# Fitting an antibody to a carrier domain, swap by swap

Charged and greasy side chains make awkward neighbors for a binder. Charges need polar partners to make up for the water they lose, while aromatic rings and aliphatic groups suit close, nonpolar company. The site on this carrier domain-containing protein from Actinomycetes mixed both kinds with exposed backbone, across short helices and loops, and an antibody Fv had to accommodate them together.

The target sequence: MTIGEAEQVTVEPTGDTVREWLRERVATHTGREPSGIADDVPLHRYGFDSLYAVTLCLEVEERFALPIEPTSVWDHPTVTRLTAFIEGQLAGA

The starting Fv: VH: QVQLQESGAEVMKPGASVKISCKATGYTYTFDVFEWVKQRPGHGLEWIGEIIYKYNEKYYNEKFKGKATFTADTSSNTAYMQLSSLTSEDSAVYYCARTHRGDTYWGQGTTLTVSS VL: DIELTQSPATLSVTPGDSVSLSCRASQSVKKLLHWYQQKSHESPRLLIKYATELFSGIPSRFSGSGSGTDFTLSINSVETEDFGMYFCQQIFSVTITFGGGTKLEIK

Structure prediction before any mutation:
């Protein structure tokens, strides 16, 4: 065991979290870097539209085995809210 | 090619309500956002709020909560803003603007005069 | 609310001059900043979206730069139709705000 493995005892951000994955997908769909996405900004401020919402739903289904409707994106229109919705659905599955 | 036509100028008495319309013509996207902006001399441009009119999702500047109410009619591509309990501080030009993917088009403005 | 401070308040120039208008945000707005022109008795007109993207139909003498808190609108070789007010707008926070404006006037 190396010394560095014990120093970061906090919730470790990874590419596996729903939040990080969503941020990356929104960034990709809007032509931005993930660092350009703030989690509490309504997605339409980035130019996210109905085509991107449909595509995102297909990506959610492929990634998490979770079918959702595009209306779920409108009902939860930020990374924070959509993350909470997806996580809630996964916990109930 | 996108055009926004606002309703005409209004002269109102204090305590009344007014409803300003904003009709979009031309191509309309599902996620069209209507923005509402107030302009008075000496106060610059003040954002009142926005509606994603096909999904009835609304965001208000806290300063205008209780003053402004947004509605929309998707069949006519028209957004509405009602201003209630009018005072002289509500005298201004009111703009609507339509936003899609950052592209923003503005209406001609509606002049509201509240006079006692 | 995120405050946007524009400077200078007034800029007097001769047609043909090149100018830069500043907009500074009280906190980072990333690139979620737009620039508008408003001529006397007219509605605002979008010039630059997302800090740097020239809006369709706007002359190429207009350009935008910056990210985070410091933004610049540049006009290369001002023309007589460019005189008027210029506003920045941030769309980063839920509450959208505008700068106080810069008046570009003939010298």
């Amino acid at each position: 065991m190396t010394i560095g493995e014990a120093e970061q005892v906090t919730v470790e951000p990874t590419g596996d979290t729903v939040r990080e994955w969503l941020r990356e997908r929104v960034a990709t769909h809007t032509g931005r870097e993930p660092s350009g996405i703030a989690d509490d900004v309504p997605l339409h401020r980035y130019g996210f539209d109905s085509l991107y919402a449909v595509t995102l739903c297909l990506e959610v289904e492929e990634r998490f085995a979770l079918p959702i409707e595009p209306t779920s994106v409108w009902d939860h229109p930020t990374v924070t809210r959509l993350t909470a919705f997806i996580e809630g659905q996964l916990a109930g599955a | 090619q996108v055009q926004l036509q606002e309703s005409g100028a209004e002269v109102m008495k204090p305590g009344a309500s007014v409803k300003i319309s904003c009709k979009a013509t031309g191509y309309t996207y599902t996620f069209d956002v209507f923005e509402w902006v107030k302009q008075r001399p000496g106060h610059g441009l003040e954002w009142i709020g926005e509606i994603i009119y096909k999904y009835n999702e609304k965001y208000y500047n806290e300063k205008f909560k209780g003053k402004a109410t947004f509605t929309a009619d998707t069949s006519s591509n028209t957004a509405y803003m009602q201003l209630s309990s009018l005072t002289s501080e509500d005298s201004a030009v009111y703009y609507c603007a339509r936003t899609h993917r950052g592209d923003t088009y503005w209406g001609q403005g509606t002049t509201l005069t509240v006079s006692s | 609310d995120i405050e946007l401070t524009q400077s200078p308040a007034t800029l007097s120039v001769t047609p043909g001059d090149s100018v830069s208008l500043s907009c500074r945000a009280s906190q980072s707005v990333k690139k979620l900043l737009h620039w508008y022109q408003q001529k006397s008795h007219e509605s605002p007109r979008l010039l630059i979206k997302y800090a740097t993207e020239l809006f369709s139909g706007i002359p190429s003498r207009f350009s935008g730069s910056g990210s985070g808190t410091d933004f610049t609108l540049s006009i290369n070789s001002v023309e007589t139709e460019d005189f008027g007010m210029y506003f920045c707008q941030q769309i980063f926070s839920v509450t959208i705000t505008f700068g106080g404006g810069t008046k570009l006037e003939i010298k």

Every complex here was modeled, and every binding outcome is a prediction drawn from those models, with nothing measured. HC and LC mark the binder's heavy and light chains, each numbered sequentially, and residues without either label belong to the target. Each round began from the baseline, the best design up to that point.

## Round 1: HC D32I

With HC D32I swapped in, the Fv ended up a stronger predicted binder. Neither the aspartate nor the isoleucine at this CDR-H1 position held a steady contact with the target. Elsewhere, HC I52 picked up P77 and HC F31 let go of D49. Removing a negative charge from a loop near the acidic D49 may have helped, but the contacts did not explain the gain. The swap entered the baseline.

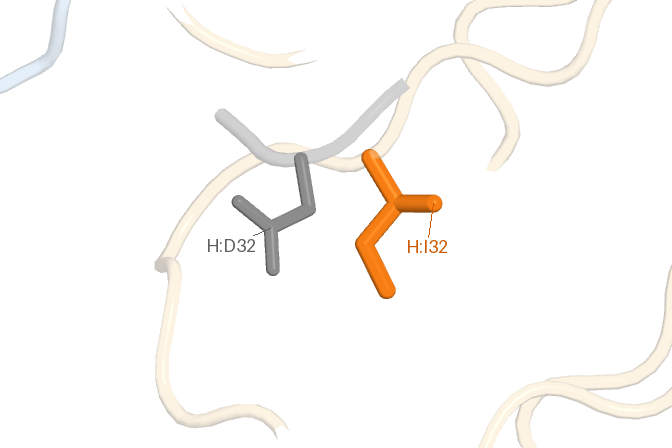
HC D32I, with the old side chain in gray and the new one in orange; target residues are blue in these close-ups, but none was near enough to draw here. Only one of the repeated predictions is pictured each time, with dashes for its possible hydrogen bonds; the text counts only contacts that most of the models share.

## Round 2: LC L32H, I91S, S93T and I96T

This variant was predicted to leave the Fv far less able to bind. It could not be placed confidently on the target, so its contacts were unknown. In the baseline, LC L32 lay against Y46, LC I91 and LC I96 flanked R45, and the backbones of LC I91 and LC S93 hydrogen-bonded to that arginine. Making three greasy side chains polar plausibly spoiled the pocket around R45 and Y46. The baseline stood.

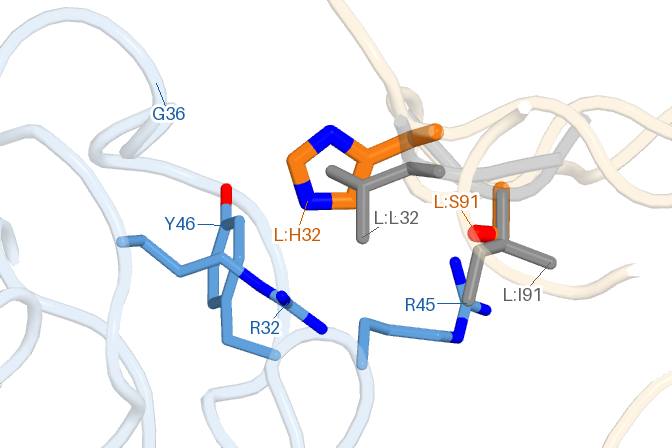
LC L32H and LC I91S beside target R32, G36, R45 and Y46.

## Round 3: HC E57L with LC F92Y and V94D

With these swaps included, the Fv was expected to outbind the baseline. HC L57 gave up the glutamate's salt bridge to R81 but stayed against P77, a natural partner for leucine. LC Y92 settled onto A38 and V41, where the phenylalanine had only grazed G36 and V41. LC D94 lost the valine's contact with V41 while keeping the backbone hydrogen bond to R45.

Among other shifts, HC H100 gained a hydrogen bond to D49, and HC F31 regained its contact there. No single swap could claim the credit, and all three were carried forward.

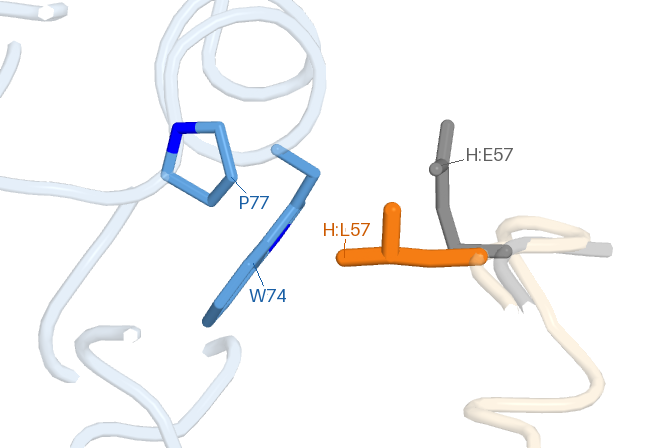
HC E57L near target W74 and P77, with the old binder laid onto the new pose.

## Round 4: HC Y55L with LC L32A, Y50F and D94N

When the Fv carried this set, its predicted affinity fell steeply. LC A32 no longer reached V41 or Y46. LC F50 still touched R32 and Y46 but, lacking a hydroxyl, lost the hydrogen bonds to the backbone of R45 and G47. HC L55 stayed on W74, and LC N94 kept its backbone bond to R45. A new salt bridge from LC E53 to R32 did not rescue the variant, and it was dropped.

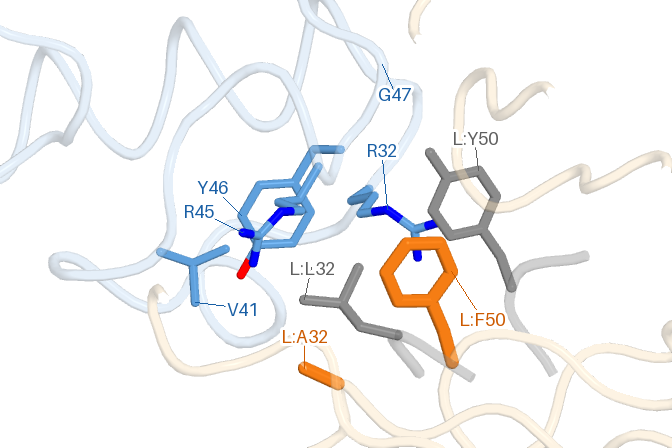
LC Y50F and LC L32A among target R32, V41, R45, Y46 and G47.

## Round 5: HC T30N with LC Y50D and I96W

Swapping these in made the Fv a much weaker predicted binder, with no reliable placement on the target. HC T30 had only brushed S50, but LC Y50 had rested against R32 and Y46, and LC I96 against R45. Aspartate could not supply the tyrosine's ring surface, and tryptophan may have crowded the arginine. None of the three was kept.

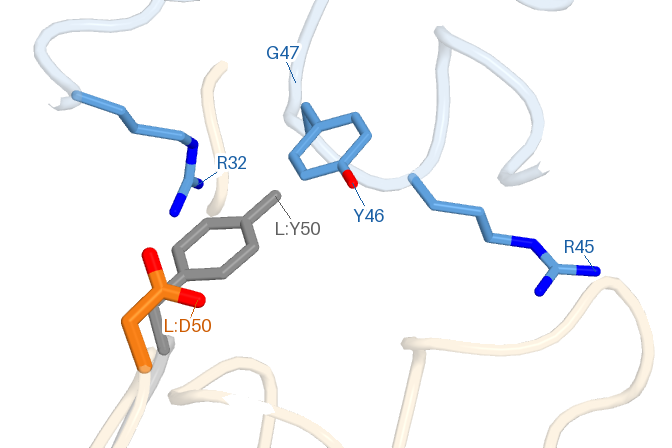
LC Y50D with target R32, R45, Y46 and G47, the variant laid onto the earlier design's pose.

## Round 6: HC I52V with LC K30L, K31D and I91L

This variant was predicted to leave the Fv better able to bind. LC K31 had made no steady contact, whereas LC D31 formed a salt bridge with R32. LC L30 lost the lysine's hydrogen bond to the S35 backbone and only skimmed that stretch. The conservative swaps preserved their contacts, HC V52 with H44 and LC L91 with R45, while LC Y50 slipped off R32.

Removing two positive charges near an arginine may have eased repulsion, though no swap was isolated. All four joined the baseline.

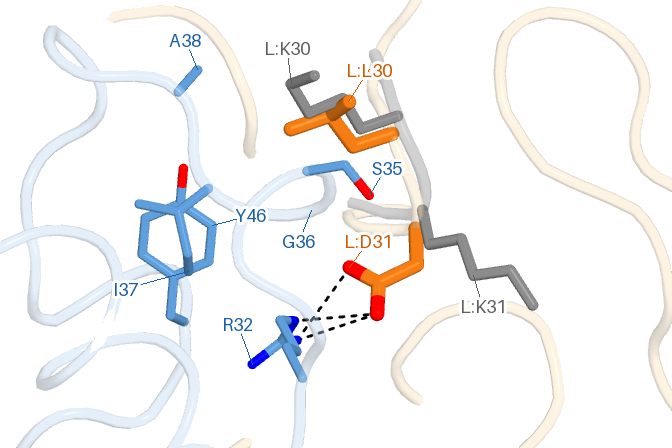
LC K30L and LC K31D facing target R32, S35, G36, I37, A38 and Y46.

## Round 7: LC Y92K

With LC Y92K included, the Fv was expected to track the baseline closely. The lysine lost A38 but still lay against V41, presumably using its hydrocarbon stem. An aromatic ring therefore seemed optional at this CDR-L3 position. The baseline kept its tyrosine.

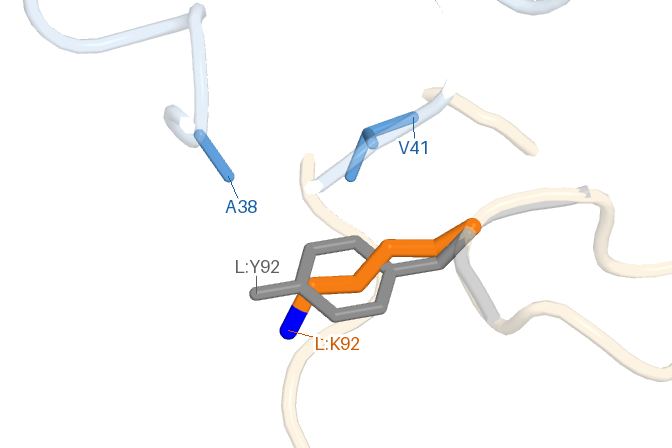
LC Y92K next to target A38 and V41.

## Round 8: HC V33L and Y59V with LC Y92W and D94A

Once the Fv carried these swaps, its computed affinity dropped sharply. HC Y59 had covered P42 and H44, while the short valine left both and merely grazed R45. The others kept their partners: H44 for HC L33, A38 and V41 for LC W92, and R45 for the backbone of LC A94. Losing the ring over P42 and H44 was the most visible suspect, though the larger side chains could also have strained the fit. The set was discarded.

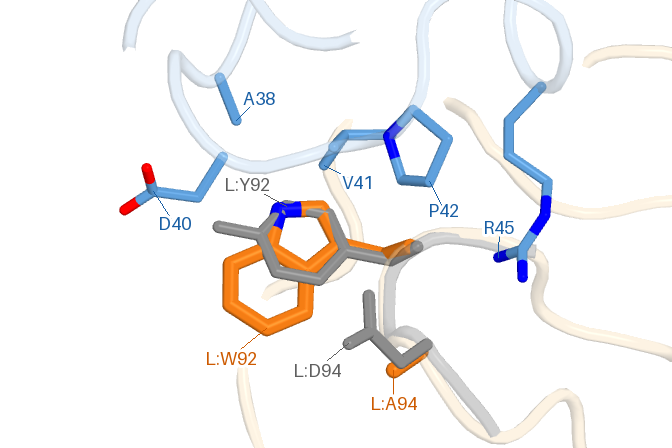
LC Y92W and LC D94A near target A38, D40, V41, P42 and R45.

## Round 9: HC Y55Q with LC Y50F, D94E and I96T

With these swapped in, the Fv was predicted to bind much like the baseline. HC Q55 still met W74, LC E94 kept the backbone bond to R45, and LC T96 loosened its hold on that arginine. LC F50 again lost the hydrogen bonds to R45 and G47 but stayed on Y46.

The tyrosine hydroxyl thus looked dispensable here, which shifted suspicion for round 4 toward LC L32A. The baseline was unchanged.

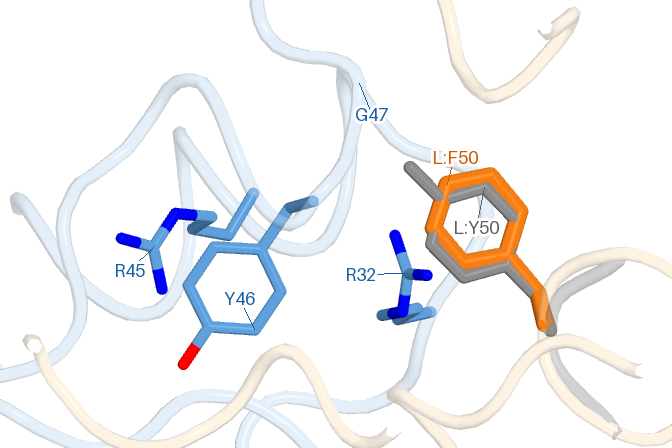
LC Y50F beside target R32, R45, Y46 and G47.

## Round 10: HC F31L and L57F with LC D94F

This variant was predicted to leave the Fv less able to bind. HC L31 retained D49 and W74 but lost S50. HC F57 traded P77 for W74 and D75, and HC V52 came away from H44. LC F94 kept the backbone bond to R45, which needs no particular side chain. A poorer heavy-chain fit or the lost negative charge near R45 could have been responsible. The swaps were left behind.

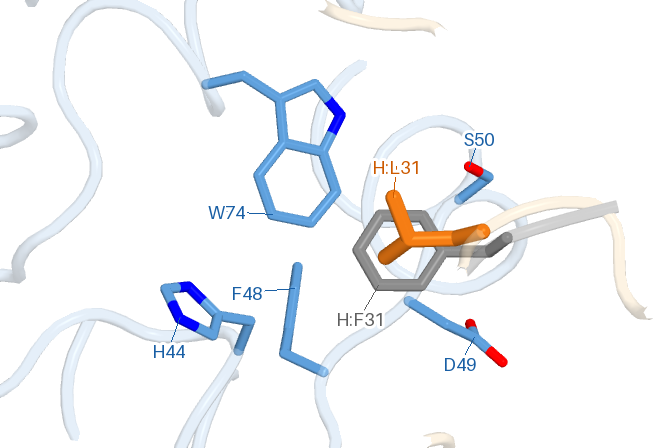
HC F31L with target H44, F48, D49, S50 and W74.

## Round 11: HC R101T with LC Y50M and Y92R

With this trio included, the Fv was expected to fall far short of the baseline. HC R101 had formed a salt bridge with D49 and both touched and hydrogen-bonded to Y52. Threonine, short and neutral, did none of that, and HC H100 lost its bond to D49 too. LC M50 only brushed the region the tyrosine had held. LC R92 stayed on V41 and gained a salt bridge to D40, apparently too little compensation. Nothing was retained.

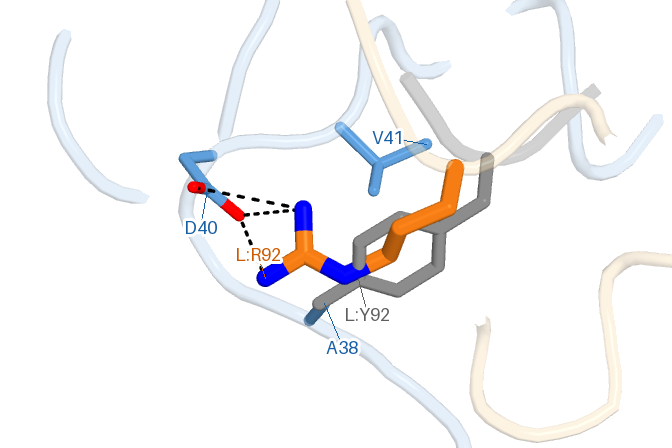
LC Y92R near target A38, D40 and V41.

## Round 12: HC T30H and Y55F with LC D31T and S93G

When the Fv carried these four, its predicted affinity held steady. HC H30 made no lasting contact, HC F55 stayed on W74, and LC G93 preserved the backbone bond to R45. LC T31 gave up the salt bridge to R32, while LC Y50 regained contact with that arginine and LC L30 settled against G36. The salt bridge seemed replaceable, but the baseline stayed as it was.

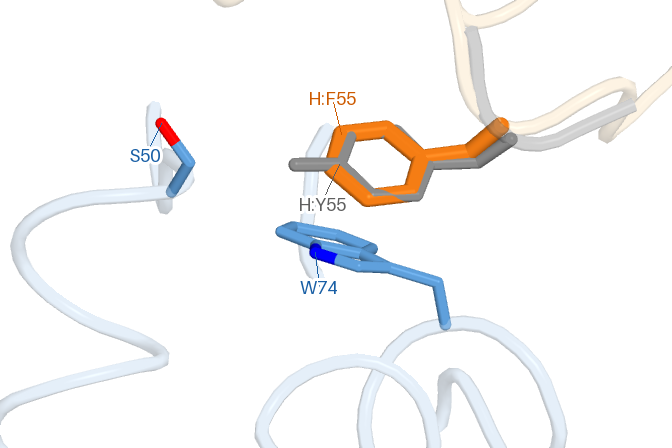
HC Y55F beside target S50 and W74.

## Round 13: HC T30Y, F31R and V52L with LC L32V

Swapping in this group produced a far weaker predicted binder. HC R31 kept W74 but lost D49 and S50, forming no salt bridge despite its charge, and HC H100 lost its bond to D49. HC Y30 found no steady partner, HC L52 added W74 to its H44 contact, and LC V32 still touched Y46. Disruption around D49 was a plausible cause, though the shorter LC V32 could have contributed. The baseline remained.

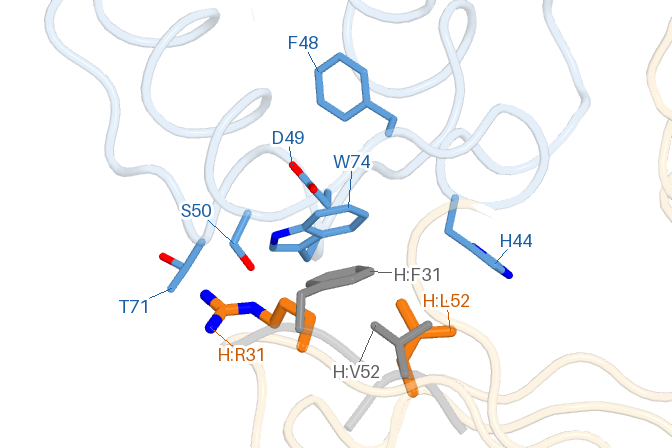
HC F31R and HC V52L among target H44, F48, D49, S50, T71 and W74.

## Round 14: LC D31Y

The LC D31Y variant was predicted to leave the Fv just as able to bind. In place of the salt bridge, the tyrosine lay against R32, G36 and Y46 and hydrogen-bonded to the G36 backbone. LC E53 paired with R32, and LC Y50 shifted from Y46 to R32. The neighborhood seemed to exchange one workable arrangement for another, and the aspartate stayed.

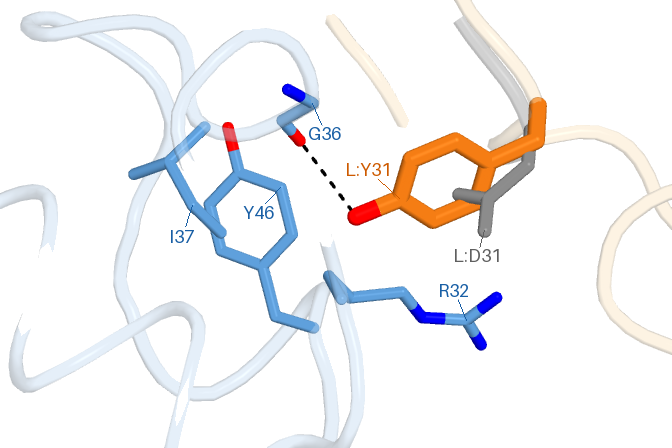
LC D31Y with target R32, G36, I37 and Y46.

## Round 15: HC F31W and R101K with LC Y50L and S93A

With these swaps included, the Fv was expected to underperform the baseline by a wide margin. HC W31 extended its reach to H44 and F48, and LC A93 kept the backbone bond to R45. HC K101 preserved the D49 salt bridge but lost Y52, while HC H100 again lost its bond to D49. LC L50 left R45, Y46 and G47 and only grazed R32. Wider contact and a conserved charge apparently could not offset those losses, and the set was dropped.

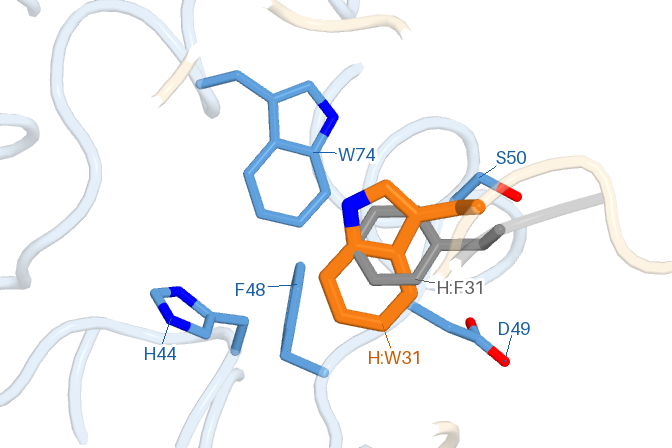
HC F31W against target H44, F48, D49, S50 and W74.

## Round 16: LC D31E

When the Fv carried LC D31E, its computed affinity was essentially unchanged. The longer acid made no steady target contact, and LC Y50 picked up R32. This single swap suggested that round 6's gain did not depend on keeping the R32 salt bridge. The baseline kept its aspartate.

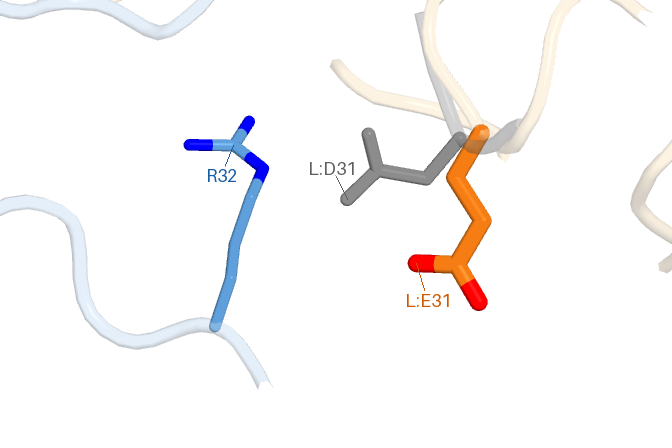
LC D31E and target R32.

## Round 17: HC V52H and Y55W with LC L91W

With these swapped in, the Fv ended up a weaker predicted binder. HC H52 lost H44 and only skimmed W74. HC W55 spread across S50, T71 and W74, and LC W91 kept both the backbone bond and the close contact with R45. Uncovering H44 or adding too much bulk may have cost more than the new surface returned. The swaps were not adopted.

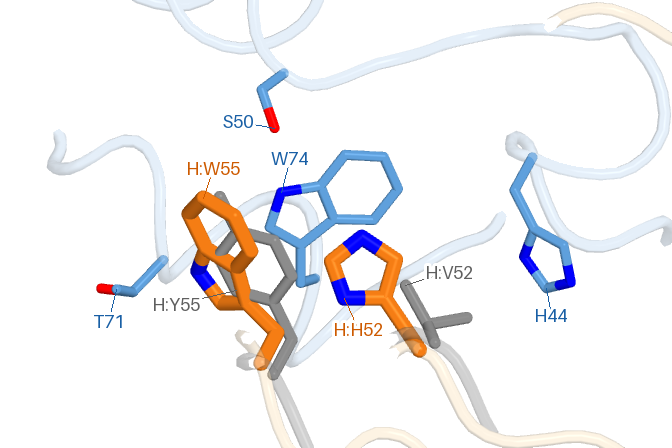
HC Y55W and HC V52H near target H44, S50, T71 and W74.

## What this target wanted

The best design came from round 6. It carried HC D32I, I52V and E57L with LC K30L, K31D, I91L, F92Y and V94D. Its modeled interface was confident, and it was predicted to bind far better than the starting Fv.

Its sequence: VH: QVQLQESGAEVMKPGASVKISCKATGYTYTFIVFEWVKQRPGHGLEWIGEIVYKYNLKYYNEKFKGKATFTADTSSNTAYMQLSSLTSEDSAVYYCARTHRGDTYWGQGTTLTVSS VL: DIELTQSPATLSVTPGDSVSLSCRASQSVLDLLHWYQQKSHESPRLLIKYATELFSGIPSRFSGSGSGTDFTLSINSVETEDFGMYFCQQLYSDTITFGGGTKLEIK

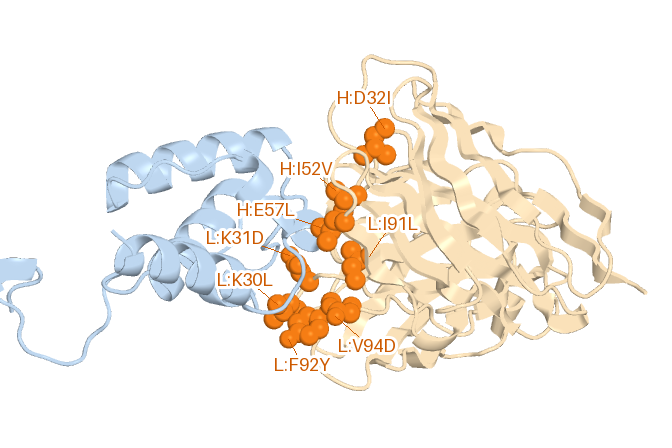
The whole final complex, with the target in pale blue, the binder in pale orange and side chains that differ from the start as orange spheres.

The predictions favored a binder built around H44, R45 and Y46. HC E50, never varied, formed a salt bridge with R45 and a hydrogen bond with H44. The backbone at LC 91, 93 and 94 also held R45, with aliphatic side chains at LC 91 and 96 alongside. H44 was best covered by small aliphatic residues at HC 33 and 52 and by the ring of HC Y59. Y46 suited leucine at LC 32 and an aromatic ring, with or without a hydroxyl, at LC 50.

Around D49, the models favored HC F31, HC H100 and HC R101, whose guanidinium reached Y52 as lysine did not. They also preferred isoleucine to aspartate at HC 32, despite its lack of steady contact. There was more freedom at LC 31, 92 and 93, and at HC 55, where glutamine or phenylalanine could also meet W74.

The changes to avoid, on these predictions, were shrinking LC L32 or making it polar, removing the ring at LC 50 or HC 59, and replacing HC F31 or HC R101. Each was tried only alongside other swaps, so the individual blame remained an inference. Extra bulk or a new salt bridge was no guarantee of better predicted binding when those central contacts suffered.